Designing a minibinder against a Dabb family protein

The target is a Dabb family protein from Undibacterium.

Target sequence: MLGHIAAFSHHVLFCLKRPDSSEDRAQLLAALHALAQIEVVRGMHISLPAAPGHDPVVDRNYDLSLLLFFDSIEDEKTYQSHALHQKFIQENAALLGSVRVFDSFSQNSN

Starting minibinder sequence: MSEADKAIEKANKVLDDDSVSPKEKNAAMGYAISDYVTAKRKGDDDVRSKYVDLLKRILEKADPSLEVLVSDLRTLLENQ

The predicted pose of the binder on its target:
Amino acid sequence: MLGHIAAFSHHVLFCLKRPDSSEDRAQLLAALHALAQIEVVRGMHISLPAAPGHDPVVDRNYDLSLLLFFDSIEDEKTYQSHALHQKFIQENAALLGSVRVFDSFSQNSN
Amino acid sequence: MSEADKAIEKANKVLDDDSVSPKEKNAAMGYAISDYVTAKRKGDDDVRSKYVDLLKRILEKADPSLEVLVSDLRTLLENQ
């Protein structure tokens, strides 16, 4: 990220149906890593809620986060239609209770 | 040779190949864990048992800073 900012970001916060299941969490974590093979993905950050519970402005109401960076909204559409993304949905959608998705255009200059 | 045997052979080649990017190795790890969990959920003990050694190799090679993944992987192997 030294001086280059991707034009578009796709941020998904996942809530599992069974958040205490190590099996479900391991499966979702592993499946998220496999998405890295999709060529249009310029950057990927897979994470867990980090903040301790003493700062109420920090939203910890999710189990896993996927943050993806793309060069354009068109590349994000290519990602959405990719066979690996379809496989991800088919194999893992039953694990999910809910998702929140935040798609954003960069306001940084390159 | 079964589909599981072919997939395990391919995964081991990727893990052993130092020229393969970390991104590609992470994807292979992901596929192996997903296949193990799928077999376990279906009650396919033959396929599940074939993946145990591969998952042990993945755990051995995993970045220890990925504490939750490492912990979950250990739990999967203990509860097989």

All structures and outcomes described here are computed predictions, and none has been checked by experiment.

1. Problem: The starting design is the first reference, the running best against which an edit is judged. How does D72E, in the binder's helix 4, compare? Solution: It ranks worse and is dropped. Binder Asp72 forms a salt bridge with target Arg25 and rests against target Ser22 and Ala26, whereas the Glu72 variant cannot be placed reliably on the target. Glutamate keeps the charge but adds a methylene group, which suggests that reach matters here.

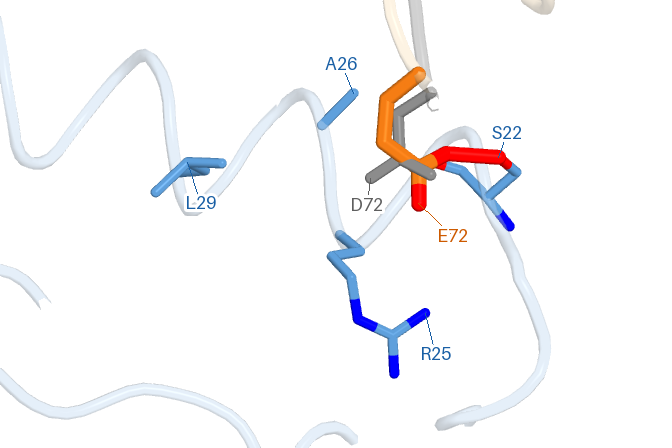
D72E beside target Ser22, Arg25, Ala26 and Leu29, with the old side chain gray, the new one orange and target residues blue. Here and below, any dashes link polar atoms that lie close in one sampled model; only those that persist from model to model count as bonds in the text.

2. Problem: What does A27L, in the binder's helix 2, do? Solution: It is expected to hurt, so the reference stands. Binder Ala27 lies against target Gln37, and with leucine there is no dependable model of the complex. The space beside the target helix may be too shallow for a large, branched side chain.

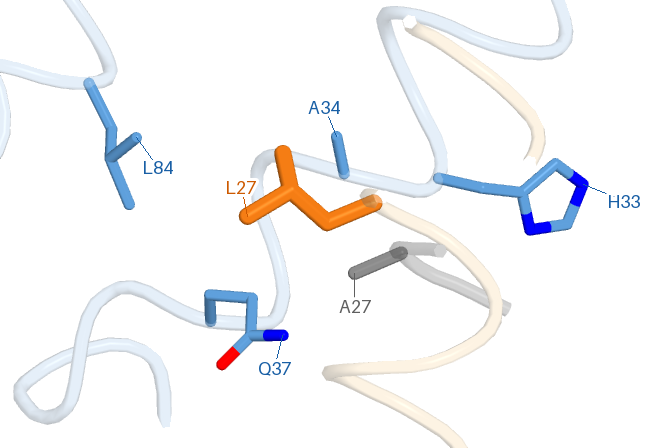
A27L with target His33, Ala34, Gln37 and Leu84.

3. Problem: L66M puts a flexible, unbranched side chain in a binder loop. How does it fare? Solution: It ranks about the same and is not kept. Binder Leu66 has no consistent contact with the target, while Met66 leans on target His33. A salt bridge also appears between binder Lys40 and target Glu23, yet these additions bring no clear advantage.

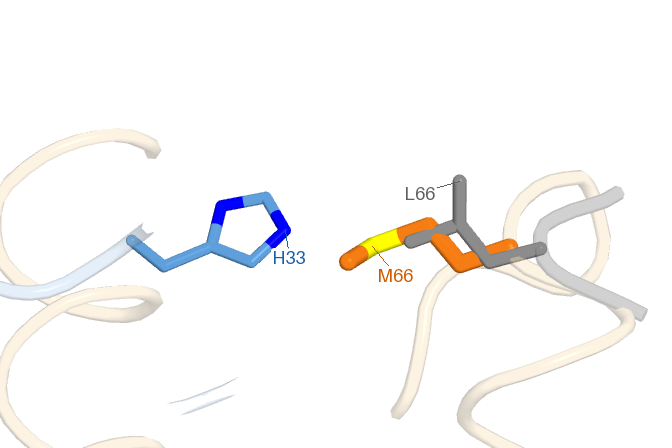
L66M with target His33.

4. Problem: R41K exchanges one positive residue for another in the binder's helix 2. What follows? Solution: The edit is predicted to be harmless but no improvement, and arginine stays. Like Arg41, binder Lys41 forms a salt bridge with target Asp24, hydrogen-bonds to target Gln27 and sits near the positive charge of target Arg18. It also touches target Glu23. Either long, positive side chain seems able to serve here.

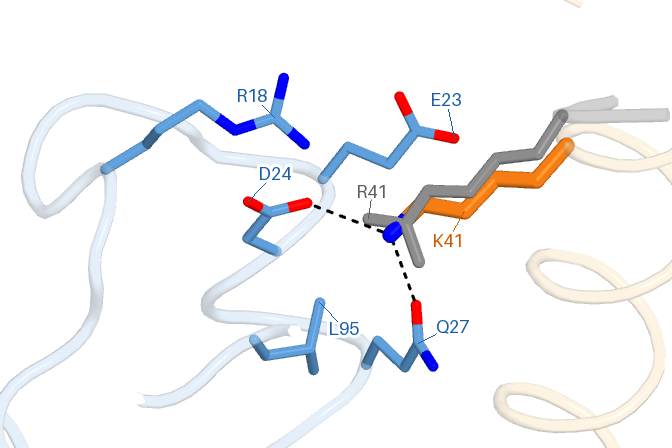
R41K among target Arg18, Glu23, Asp24 and Gln27.

5. Problem: What is the effect of V37I, in the binder's helix 2? Solution: It is predicted to stabilize the complex, and this design becomes the reference. Binder Val37 sits against target Glu23 and Gln27; Ile37 keeps those contacts and also reaches target Ala26. The extra carbon plausibly fills a small gap between the helices. Binder Lys40 gains a salt bridge to target Glu23 too, though that pairing came without benefit in trial 3.

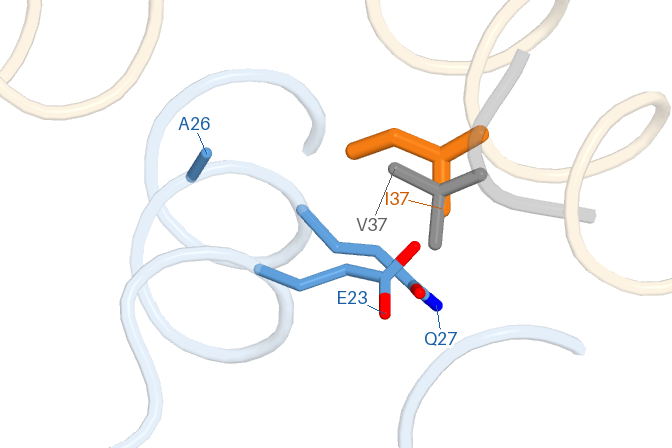
V37I with target Glu23, Ala26 and Gln27.

6. Problem: How does the loop edit L66M fare in a binder that carries Ile37? Solution: It ranks better and joins the reference. Binder Leu66 makes no lasting target contact, and Met66 only grazes target His33, which hardly explains the gain. Since the same edit was neutral in trial 3, its value appears to depend on the rest of the binder.

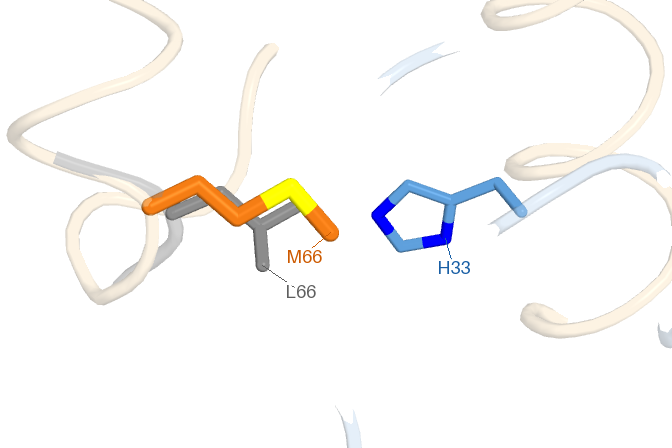
L66M shown next to target His33.

7. Problem: N26H replaces an amide with an imidazole ring in the binder's helix 2. What is the result? Solution: It is predicted to be harmful, and asparagine is retained. Binder Asn26 and His26 each lie against target His33, and the variant adds a hydrogen bond from binder Lys23 to the backbone of target Val41. These contacts do not account for the decline.

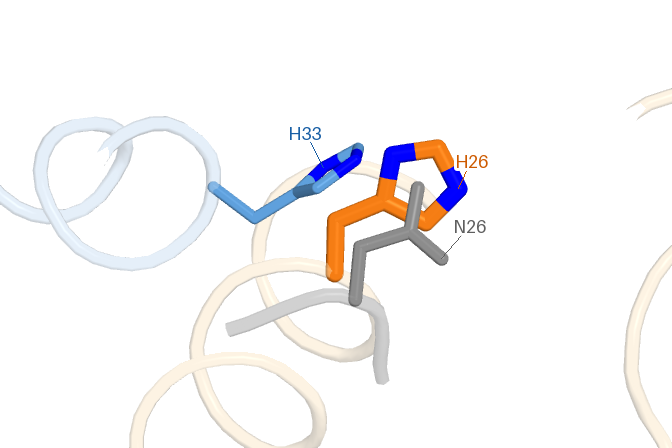
N26H with target His33.

8. Problem: How does D72G, in the binder's helix 4, compare with the reference? Solution: It ranks far worse and is discarded. In the reference, binder Asp72 fits against target Ser22, Arg25 and Ala26, with a hydrogen bond to the serine and a salt bridge to the arginine. The glycine variant has no trustworthy bound arrangement. Losing the side chain's interactions is a likely cause, and glycine may also loosen the helix.

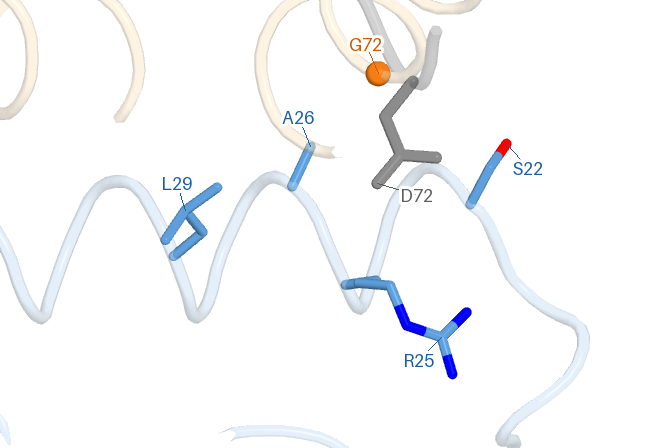
D72G with target Ser22, Arg25, Ala26 and Leu29.

9. Problem: I37K brings a positive charge to the binder's helix 2. What happens? Solution: It is predicted to diminish binding greatly, so isoleucine stays. Binder Ile37 nestles among target Glu23, Ala26 and Gln27, but with lysine the binder's position becomes uncertain. Although acidic target residues are nearby, this spot seems to call for compact nonpolar packing, and partly burying a charge is probably costly.

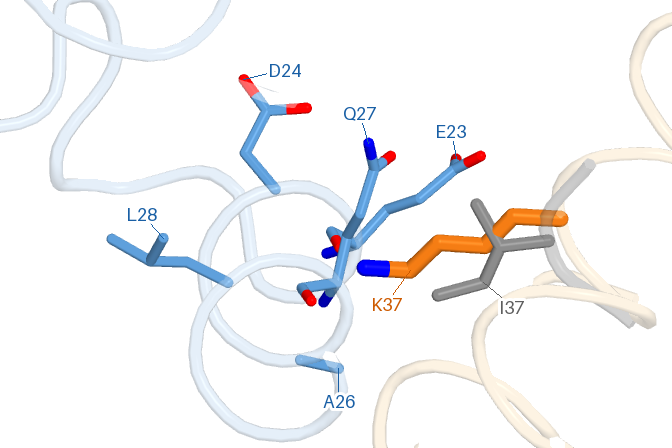
I37K, with the variant laid onto the earlier design's pose, near target Glu23, Asp24, Ala26 and Gln27.

10. Problem: Y31M trades an aromatic ring for a flexible chain in the binder's helix 2. How does it rank? Solution: It ranks better and is carried forward. Binder Tyr31 contacts target Ala34 and Gln37, hydrogen-bonding to the latter, while Met31 keeps only Ala34. Elsewhere, binder Met66, Val68 and Leu69 gain packing against target His33, Leu29 and Ala30, respectively. Binder Asn26 and Met29 lose touch with target His33, and binder Lys23 loses its hydrogen bond to the backbone of target Ala36. The binder appears to resettle, with nonpolar packing around helix 4 perhaps outweighing the losses.

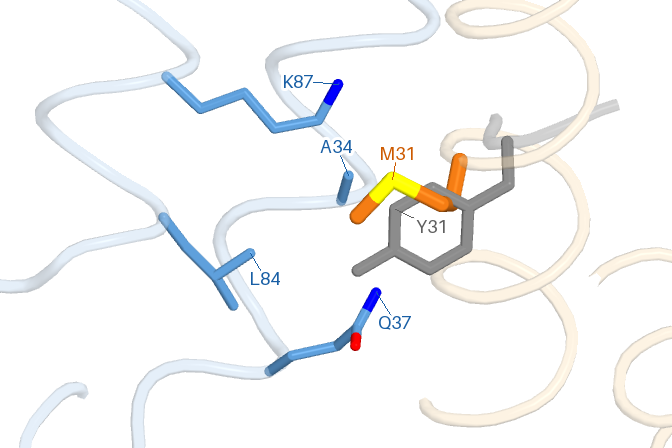
Y31M with target Ala34, Gln37, Leu84 and Lys87.

11. Problem: What comes of K23L, which removes a charge from the binder's helix 2? Solution: It is predicted to be harmless, with no gain, and the reference is unchanged. Binder Lys23 and Leu23 both rest on target Ala36. That contact presumably needs only a stretch of hydrocarbon, which either residue supplies.

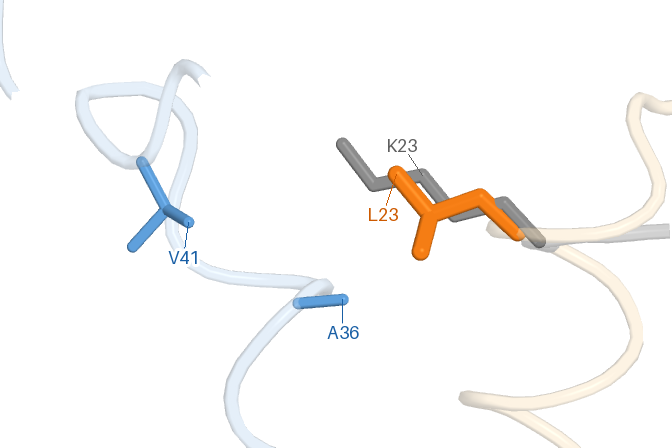
K23L with target Ala36 and Val41.

12. Problem: R41T places a short polar residue in the binder's helix 2. What is the outcome? Solution: It is predicted to destabilize the complex severely and is rejected. Binder Arg41, though near target Arg18, forms salt bridges with target Glu23 and Asp24 and a hydrogen bond with target Gln27. Thr41 holds no stable target contact. Binder Met31, Val68 and Leu69 also lose target Ala34, Leu29 and Ala30, respectively, although binder Asp72 gains a hydrogen bond to target Ser22. Given that lysine was tolerated, length and positive charge are probably what this position needs.

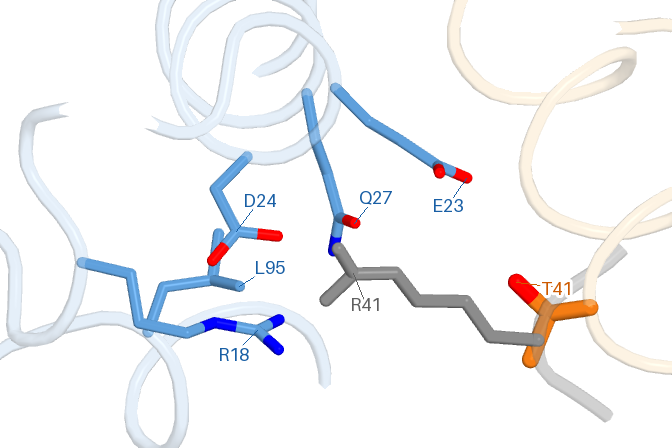
R41T among target Arg18, Glu23, Asp24 and Gln27.

13. Problem: What does G30Q, in the binder's helix 2, do to the design? Solution: It is expected to hurt badly, and glycine remains. Binder Gly30 lightly brushes target Ala30, Ala31, His33 and Ala34, and the glutamine variant yields no reliable complex. The absence of a side chain likely lets the helices approach closely, leaving no room for glutamine.

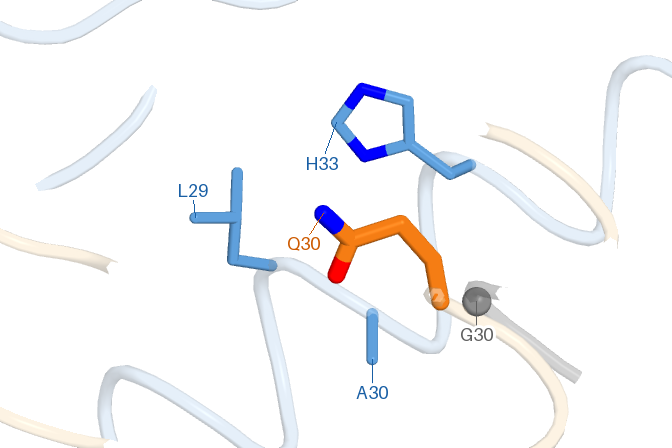
G30Q with target Leu29, Ala30 and His33.

14. Problem: L73V shortens a nonpolar side chain in the binder's helix 4. How does it fare? Solution: It ranks far worse, so leucine stays. Neither Leu73 nor Val73 of the binder consistently touches the target. However, binder Arg41, Met66 and Val68 lose packing against target Glu23, His33 and Arg25, respectively, while binder Leu69 picks up target His33. The effect looks indirect: leucine may support the binder's own fold, which the smaller, less helix-friendly valine could disturb.

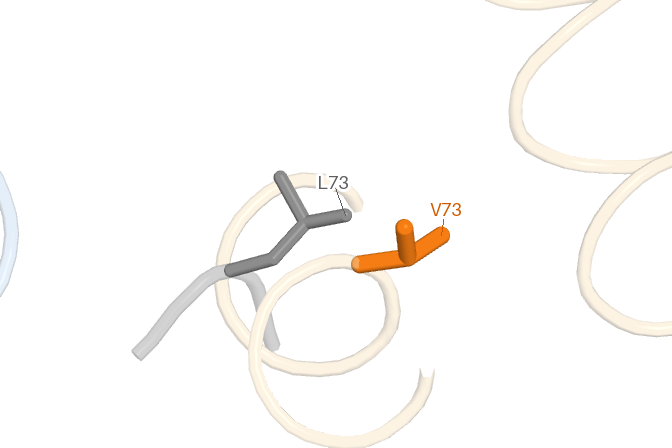
L73V, with no target residue close enough to be drawn.

15. Problem: What is the effect of S34L, in the binder's helix 2? Solution: It is predicted to leave binding about the same and is not adopted. Binder Ser34 touches target Ala30, and Leu34 extends to target Gln27 and Ala31 as well. Binder Asn26 and Met29 regain target His33, and binder Met31 reaches target Gln37, but binder Val68 and Leu69 lose target Leu29 and Ala30, respectively. Gains along helix 2 may be cancelled by losses along helix 4.

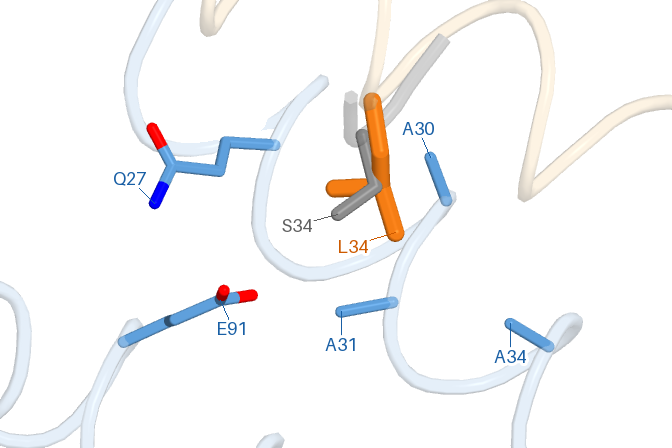
S34L with target Gln27, Ala30, Ala31 and Ala34.

16. Problem: K40Y swaps a charged residue for an aromatic one in the binder's helix 2. What follows? Solution: It is predicted to boost binding, and the variant becomes the reference. Binder Lys40 forms a salt bridge with target Glu23, whereas Tyr40 has no persistent target contact, and binder Val68 loses its contact with target Arg25. The contacts leave the gain unexplained, but they suggest that this salt bridge is dispensable.

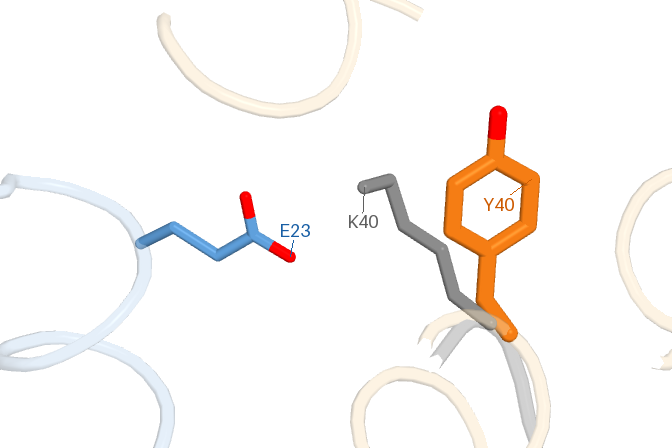
K40Y with target Glu23.

The best design overall carries Y31M/V37I/K40Y/L66M. It ranks far better than the start, and its interface is predicted with confidence.

Final minibinder sequence: MSEADKAIEKANKVLDDDSVSPKEKNAAMGMAISDYITAYRKGDDDVRSKYVDLLKRILEKADPSMEVLVSDLRTLLENQ

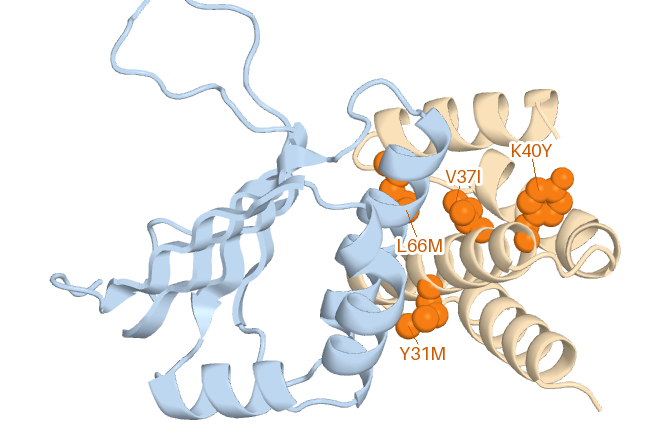
The whole final complex, with the target pale blue, the binder pale orange and the side chains of Y31M/V37I/K40Y/L66M as orange spheres.

The predictions favor a binder that lays helices 2 and 4 along the target helix running from Ser22 to Gln37, with charged anchors at one end. Binder position 41 wants a long, positive side chain, arginine or lysine, facing target Glu23, Asp24 and Gln27. Binder position 72 wants aspartate, paired with target Arg25. Nearby, binder Thr75 and Leu76 cover target Ser22 and Glu23, while binder Asp35 pairs with target Lys87 and binder Thr38 meets target Gln27 and Glu91, though no trial probes these positions.

Over the target's alanine-rich surface, the predictions favor closely fitted, mostly nonpolar side chains: isoleucine at binder position 37, methionine at 31 and, with Ile37 present, at 66, and small residues at 27 and 30. Binder Val68 and Leu69 pack around target Leu29, and binder Leu73 seems to support the interface indirectly. Tyrosine is preferred to lysine at binder position 40 for reasons that remain unclear, and positions 23 and 34 accept leucine without benefit. The binder edits to avoid are added bulk at 27 or 30, histidine at 26, lysine at 37, a short neutral residue at 41, glutamate or glycine at 72, and valine at 73.